The starting design was an antibody Fv set against the cell division protein SepF from Fructilactobacillus sanfranciscensis. Its heavy chain lay along a strand of the target and the loops nearby, while its light chain mostly faced a helix. Every structure and outcome here was computed, so better and worse refer to predictions, not measured affinities.

Target: MTENRIPDSQINIMEPRIFADAKSISNKLMSGNAVLIKMNNVQPATIRRIVDFLNGTVFAIDGSIQQIDEHVYLCAPKKFAIDGDVKQRFNKRLENKNDYSN

Starting design: VH: QVQLKESGPGLVAPSQSLSITCTVSGFSLTIAIVNWVRQPPGKGLEWLGMIASSGSTSYNSALKSRLSISKDNSKSQVFLKMNSLHTDDTARYYCARTLFQSLDYWGQGTTLTVSS VL: DIQMTQSPASLSASVGETVTITCRASGNIDGILAWYQQKQGKSPQLLVYYADRLADGVPSRFSGSGSGTQYSLKINSLQPEDFGSYYCQHSYSSPYTFGGGTKLEIK

Structure prediction before any mutation:
């Protein structure tokens, strides 16, 4: 049975600041990677433009997009399911890098 | 398919507390934002608050002191609690999911009547 | 908090007519505005997000427009199924307030 979970090596955290950064996010998606997109410090109008662009990319590759916080999105290509496991694995990755929780 | 369904007590006395449950399916609460919205009979929509995937909440300023939103991710349930009920709290209560900073899926709603 | 002023509160129109409903925000909302349709006894349904994007399955006779503090929903060539209530909502900053609603009735 083929598992459709996203491999940890294909999970990317990106923090775009300007619209021009949307291209690199789309390239990651088109290359088969999932992307967690954090826009907490981005102006609302710029968030709208980035989301519109990524929604077009997601449509073109038959992927999926979810809004998980006010300014945070999760996008994945068709071959992967987006679920709670994906978010927990992103959080684990951050903890393993530089910060351990109790 | 994405679905949300509200359930609550139907009738409650004034000064008591309300608890309404939103049960979701077709998506995970660990990667979603869920909102509560109410509508008094014959009136417009009023946003009550929301809970993000992280568990962060925000609330309607006028009702903040009486509202609490929480969730149980493993049960796929979001809870709305409201204290010190008034007859003015009589309304249909909806839960709804956020996508693209809008409410893309709504439950059918559940009616709460606050009366002696 | 940003308040939404929606007008008119009610509107009578005939099938085939074109109508426009407006919302004004008390502060800039940068196009972060949605429109909802609610038919009698039903849950609201999303029509428009980001001021001018149609939700999936919404007929092209609906269109949204606006920027800054002024926004409009236009319904061309009204059909019998378009009668009901319409609400705008901003999601620019919490709290995400709704407009007061517009009841669209058959003349």
């Amino acid at each position: 049975m083929t598992e459709n979970r996203i491999p940890d090596s294909q999970i990317n955290i990106m923090e775009p600041r300007i619209f021009a950064d949307a291209k690199s996010i789309s390239n990651k998606l088109m290359s088969g990677n999932a992307v967690l997109i954090k826009m907490n410090n981005v102006q609302p109008a710029t968030i709208r433009r980035i989301v519109d662009f990524l929604n077009g990319t997601v449509f073109a590759i038959d992927g999926s997009i979810q809004q998980i916080d006010e300014h945070v999105y999760l996008c994945a290509p068709k071959k992967f399911a987006i679920d709670g496991d994906v978010k927990q694995r992103f959080n684990k990755r951050l903890e393993n890098k530089n910060d351990y929780s109790n | 398919q994405v679905q949300l369904k509200e359930s609550g007590p139907g009738l409650v006395a004034p000064s008591q507390s309300l608890s309404i449950t939103c049960t979701v399916s077709g998506f995970s609460l660990t990667i979603a934002i869920v909102n509560w919205v109410r509508q008094p009979p014959g009136k417009g929509l009023e946003w009550l608050g929301m809970i993000a995937s992280s568990g962060s909440t925000s609330y309607n300023s006028a009702l903040k002191s009486r509202l609490s939103i929480s969730k149980d991710n493993s049960k796929s349930q979001v809870f709305l609690k409201m204290n010190s009920l008034h007859t003015d709290d009589t309304a249909r209560y909806y839960c709804a999911r956020t996508l693209f900073q809008s409410l893309d899926y709504w439950g059918q709603g559940t009616t709460l009547t606050v009366s002696s | 908090d940003i308040q939404m002023t929606q007008s008119p509160a009610s509107l009578s129109a005939s099938v085939g007519e074109t109508v426009t409903i407006t919302c004004r925000a008390s502060g800039n909302i940068d196009g972060i505005l949605a429109w909802y349709q609610q038919k009698q006894g039903k849950s609201p349904q999303l029509l428009v997000y980001y001021a001018d994007r149609l939700a999936d399955g919404v007929p092209s006779r609906f269109s949204g427009s606006g920027s800054g503090t002024q926004y409009s929903l236009k319904i061309n060539s009204l059909q019998p199924e378009d009668f009901g209530s319409y609400y705008c909502q901003h999601s620019y900053s919490s709290p995400y307030t709704f407009g007061g609603g517009t009841k669209l009735e058959i003349k």

Numbering runs sequentially along each chain, and binder residues are marked heavy or light. Heavy I31, I33, S53, L99 and Q101 lined the target's Q66 to D69, and heavy F100 sat among target V51, N55, I65 and Y73. Light I32, Y50 and D52 gathered around target R48. Each design was compared with the reference, meaning the best one so far, which at first was this one.

## Design 1: heavy Q101W

Heavy Q101W was worth a look because it impaired predicted binding. The CDR-H3 glutamine had made a backbone hydrogen bond to target Q67. Tryptophan kept it, leaned on target I47 and H71, and hydrogen bonded to Y73 and the backbone of E70. However, heavy S53 lost its packing against target K87, and light I32 against R48. The large ring may have gained local contacts at the expense of the wider fit.

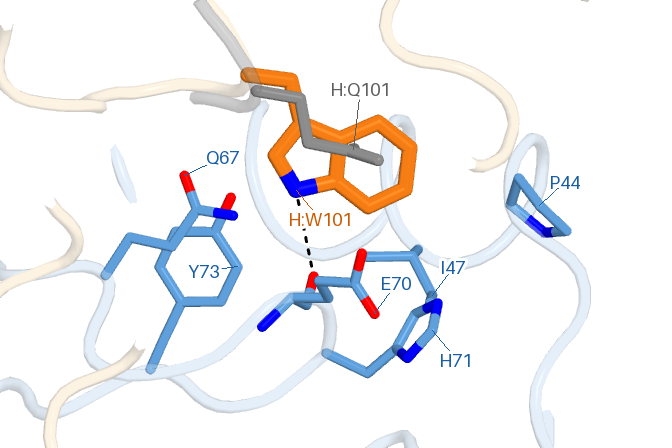
Heavy Q101W, with the old side chain in gray, the new in orange, and target residues including I47, Q67, H71 and Y73 in blue. In every panel, a dashed line is a polar contact in that particular model; a bond that most other predictions lack is treated as absent in the text.

## Design 2: heavy A52R, heavy F100L, light Y96R

The computed verdict on heavy A52R and F100L with light Y96R was strongly detrimental. Heavy A52 had rested against target D69 and light Y96 had hydrogen bonded to E70, so arginines offered complementary charge, while leucine shrank the ring at heavy 100. No reliable complex emerged, and the blame could not be divided.

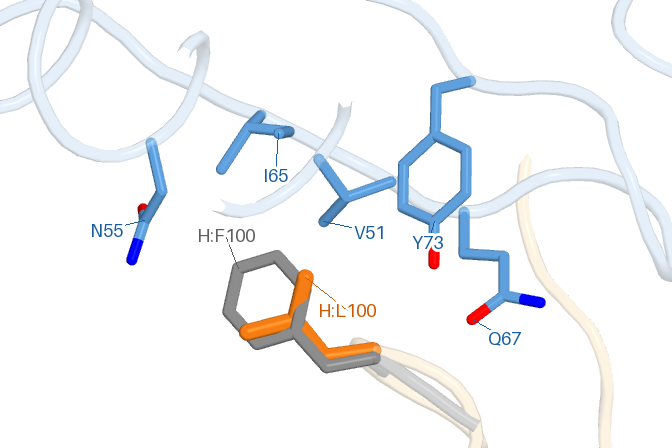
Heavy F100L laid onto the earlier design's pose, with target V51, N55, I65 and Y73.

## Design 3: heavy L99Y

Here heavy L99Y kept predicted binding about steady. Leucine had lain against target Q66, whereas tyrosine only grazed Q67. Heavy I31 also lost contact with target I68, and heavy F100 its backbone hydrogen bond to Q67. The contacts don't explain why these losses cost so little. The reference kept its leucine.

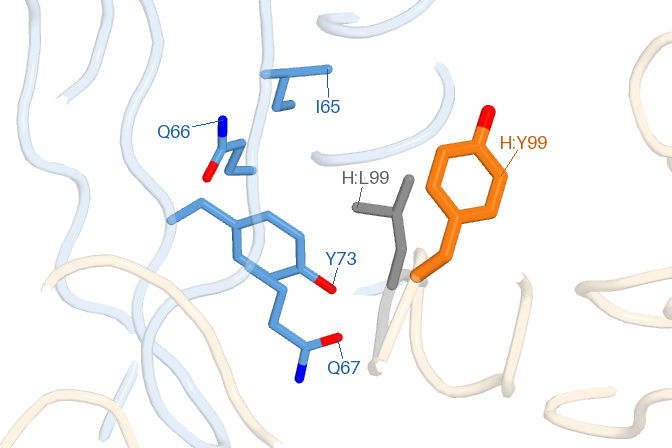
Heavy L99Y beside target I65, Q66, Q67 and Y73.

## Design 4: heavy I33F, L99I, F100Y

Predicted binding after heavy I33F, L99I and F100Y was far worse than the reference's. Heavy I33 had covered target Q67 to D69, next to the contacts of heavy L99 and F100. The variant could not be placed with confidence. Extra bulk against the strand, altered branching or a hydroxyl in a partly hydrophobic site could each have contributed.

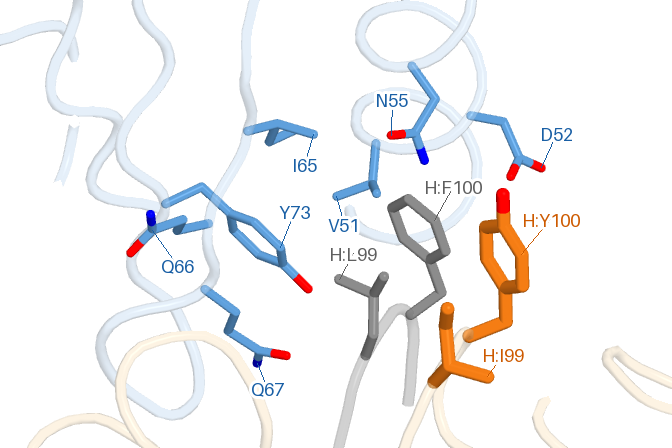
Heavy F100Y and L99I near target V51, N55, I65, Q66 and Y73.

## Design 5: heavy R97V, heavy Q101D, light Y49R

Heavy R97V and Q101D with light Y49R merited attention for sharply impairing modelled binding. Heavy R97 and the framework residue light Y49 had only brushed target Q66 and N55, respectively, while heavy Q101 bonded to Q67. All three replacements altered charge, and with no dependable pose, their effects could not be separated.

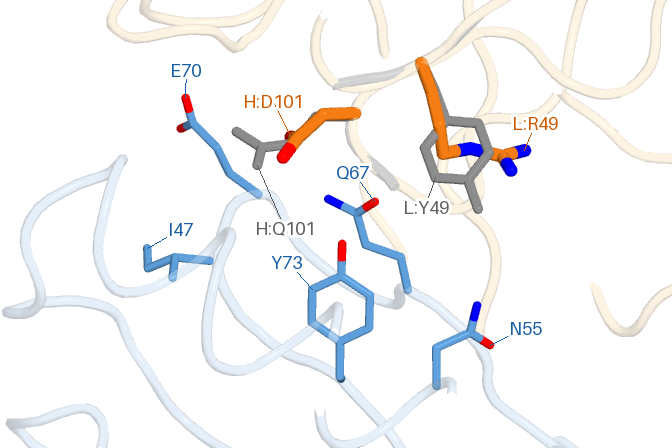
Heavy Q101D and light Y49R laid onto the earlier design's pose, near target N55, Q67 and E70.

## Design 6: heavy T98L

For heavy T98L, the predicted verdict was beneficial. Threonine had scarcely reached target Q67, but the longer leucine settled against it, and heavy Q101 gained a side-chain hydrogen bond to the same residue. At target R48, light D30 gained a backbone hydrogen bond, while light Y50 lost one and light D52 lost its salt bridge. A closer fit around Q67 plausibly drove the gain. This became the reference.

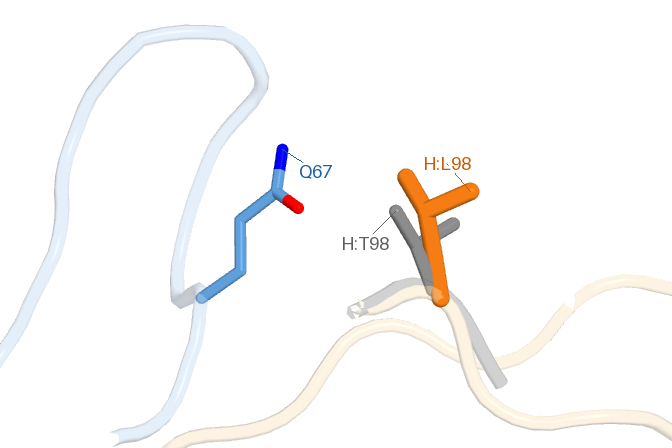
Heavy T98L next to target Q67.

## Design 7: heavy Q101N

Here heavy Q101N lowered predicted binding. Asparagine offers the same amide on a shorter arm. It kept the backbone hydrogen bond to target Q67 but lost the side-chain one, and light D30 lost its bond to target R48. In this setting, the shorter amide apparently sat less well against Q67.

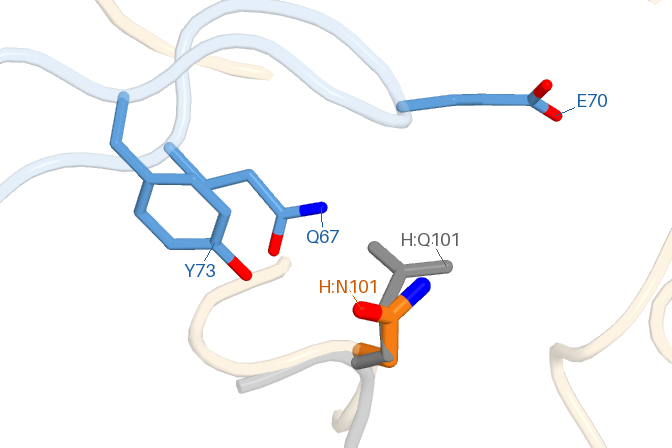
Heavy Q101N with target Q67, E70 and Y73.

## Design 8: heavy S28R, light G31A, light Y92F

After heavy S28R with light G31A and Y92F, predicted binding fell far below the reference's. The original residues had only skimmed target Q66, R48 and P44, respectively. The variant had no trustworthy placement, and the loss of such faint contacts does not explain that.

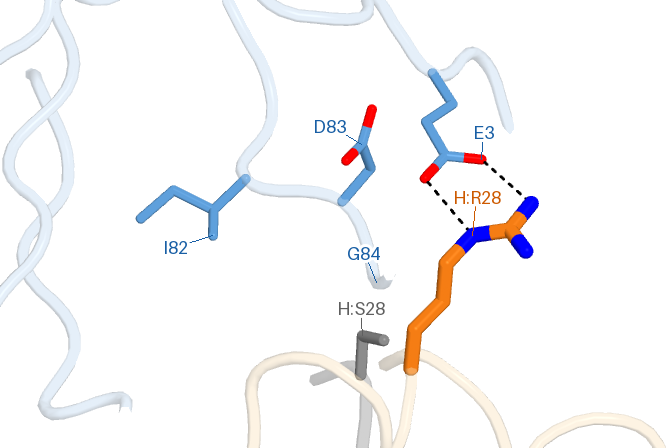
Heavy S28R near target E3, I82, D83 and G84.

## Design 9: heavy S53R

Heavy S53R was notable for greatly weakening predicted binding. This CDR-H2 serine had hydrogen bonded to the backbone of target I68 through both its own backbone and its hydroxyl, and had nestled against K87. Arginine still touched I68 and formed a salt bridge with D69, but those hydrogen bonds vanished, and neither it nor heavy I31 packed against K87. A new charge pair seemed a poor trade for a small residue's close approach to the strand.

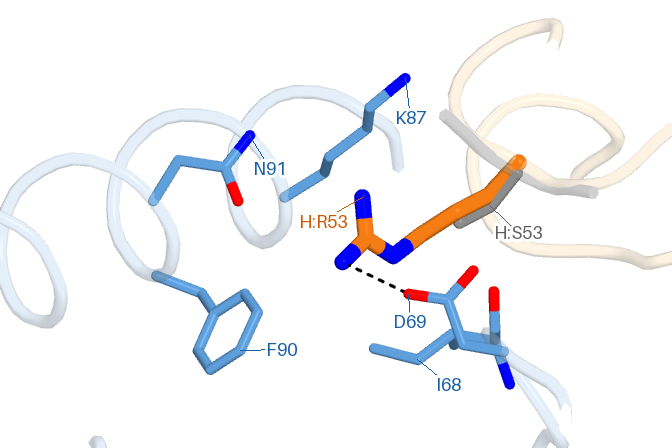
Heavy S53R with target I68, D69 and K87.

## Design 10: light D30F, Y50R, R53K

Light D30F, Y50R and R53K drew a strongly detrimental computed verdict. Light D30 and Y50 had both engaged target R48, with Y50 also reaching V51 and Y73, and light R53 had paired with target D52. No credible pose resulted. Removing an acid and adding a base near R48 may have caused repulsion, though neither was tested alone.

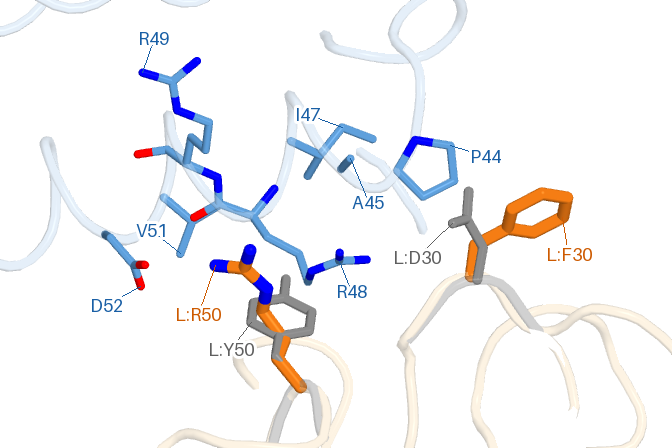
Light Y50R and D30F laid onto the earlier design's pose, near target P44, R48, V51 and D52.

## Design 11: heavy S54D

Here heavy S54D lowered predicted binding drastically. Serine had only glanced off target K87, and aspartate might have paired with that lysine, yet the complex could not be modelled reliably. Repulsion from target D69 or a disturbed CDR-H2 loop is possible, but the contacts give no answer.

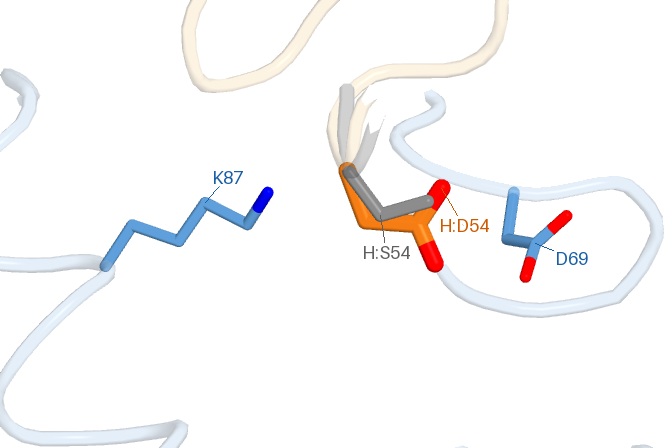
Heavy S54D laid onto the earlier design's pose, with target D69 and K87.

## Design 12: heavy L99I, light Y50V, light R53L

With heavy L99I and light Y50V and R53L, expected binding was much poorer than the reference's. Besides reshaping the side chain at target Q66, the set removed the ring lying over target R48 and V51 and the charge that paired with D52. The placement became uncertain, perhaps because aliphatic residues could not stand in for those interactions.

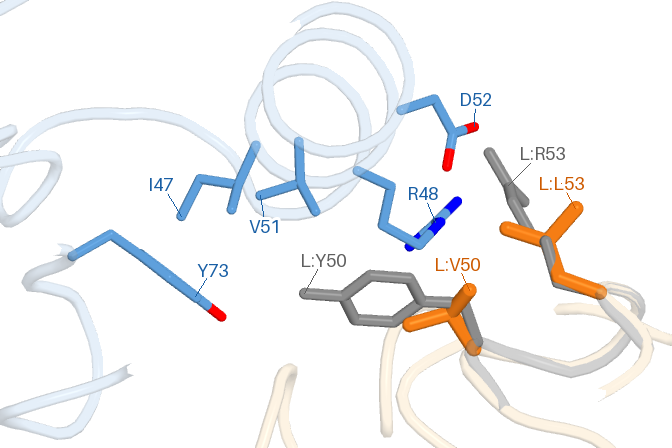
Light Y50V and R53L laid onto the earlier design's pose, near target R48, V51, D52 and Y73.

## Design 13: heavy T30I, heavy I33V, light S94T

Heavy T30I and I33V with light S94T were worth a look because they improved predicted binding. Heavy 30 traded a hydrogen bond to the backbone of target G84 for contact with K87, whose long carbon chain can accommodate an isoleucine. The smaller heavy V33 kept target I68 and D69 but released Q67, and light 94 still only brushed E70. Heavy S53 lost its hydroxyl's bond to target I68 while retaining the backbone pairing. No replacement could be credited alone, and all three entered the reference.

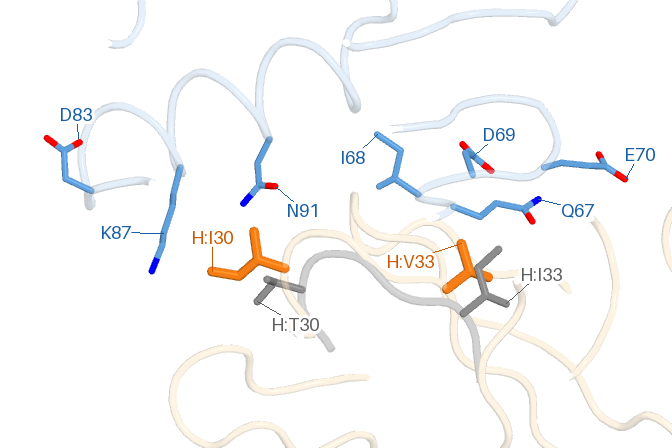
Heavy I33V and T30I near target Q67, I68, D69 and K87.

## Design 14: heavy F100W

The modelled verdict on heavy F100W was severely detrimental. Phenylalanine had fitted among target V51, N55, I65 and Y73 while its backbone bonded to Q67. Tryptophan alone was enough to leave the binder without a convincing pose, suggesting that this site is particular about ring size and shape.

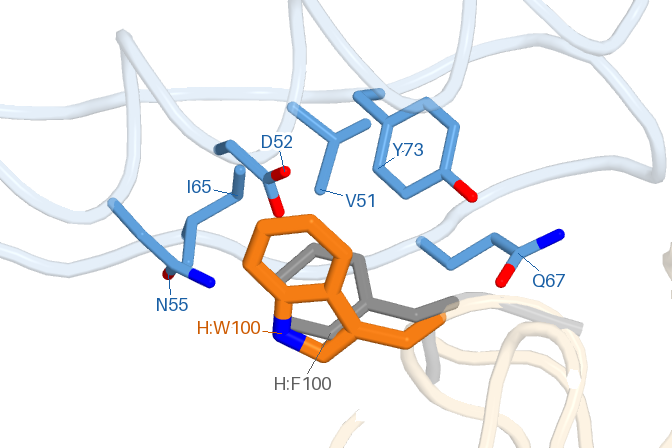
Heavy F100W laid onto the earlier design's pose, among target V51, N55, I65 and Y73.

## Design 15: heavy A52W, heavy F100H, light I32D

Here heavy A52W and F100H with light I32D lowered predicted binding steeply. They put a bulky ring where alanine had met target D69, a polar ring in the phenylalanine's site, and a charge where isoleucine had lain against target P44 and R48. No pose was dependable, and any of these could have contributed.

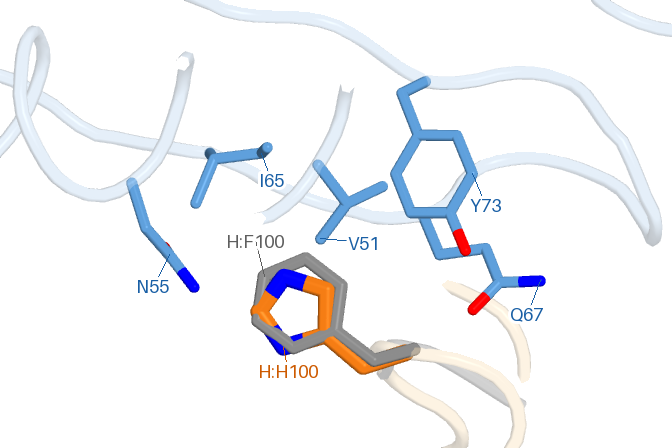
Heavy F100H laid onto the earlier design's pose, with target V51, N55, I65 and Y73.

## Design 16: heavy Q101N, light G31L, light S91G

Predicted binding after heavy Q101N with light G31L and S91G was better than the reference's. Light L31 lay against target R48, which glycine had hardly reached, and light Y50 gained contact with target D52. Light G91 gave up a faint touch on target E70. Unlike in design 7, heavy N101 held both backbone and side-chain hydrogen bonds to target Q67, so its effect seemed to depend on its surroundings. The three were carried forward together, with the credit unresolved.

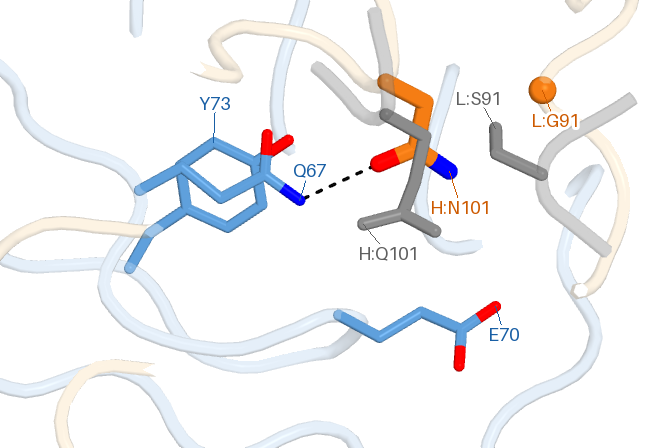
Heavy Q101N and light S91G near target Q67, E70 and Y73.

## What the predictions favored

Design 16 was the best overall, with a confidently modelled interface and far better predicted binding than the start. It carried heavy T30I, I33V, T98L and Q101N, and light G31L, S91G and S94T.

Final design: VH: QVQLKESGPGLVAPSQSLSITCTVSGFSLIIAVVNWVRQPPGKGLEWLGMIASSGSTSYNSALKSRLSISKDNSKSQVFLKMNSLHTDDTARYYCARLLFNSLDYWGQGTTLTVSS VL: DIQMTQSPASLSASVGETVTITCRASGNIDLILAWYQQKQGKSPQLLVYYADRLADGVPSRFSGSGSGTQYSLKINSLQPEDFGSYYCQHGYSTPYTFGGGTKLEIK

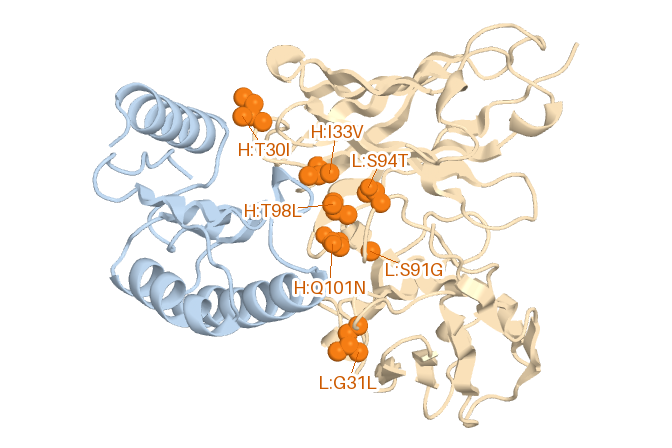
The final complex, with the target in pale blue, the binder in pale orange and side chains that differ from the start as orange spheres.

Along the target's strand, the predictions favored leucine at heavy 98 and an amide at heavy 101 able to bond to Q67, phenylalanine at heavy 100 among V51, N55, I65 and Y73, and a small serine at heavy 53 pairing with the backbone of I68. Aliphatic residues at heavy 30, 31 and 33 covered the surface from Q66 to D69 across to K87, while heavy 99 tolerated either leucine or tyrosine.

On the target's helix, the best design surrounded R48 with light D30, L31, I32 and Y50, and paired light R53 with target D52, although none of these positions was varied alone.

The predictions argued against tryptophan at heavy 100 or 101, arginine at heavy 53 and aspartate at heavy 54, even with an opposite charge nearby. Overall, they favored modest aliphatic side chains that closed gaps while preserving the backbone hydrogen bonds to target Q67 and I68.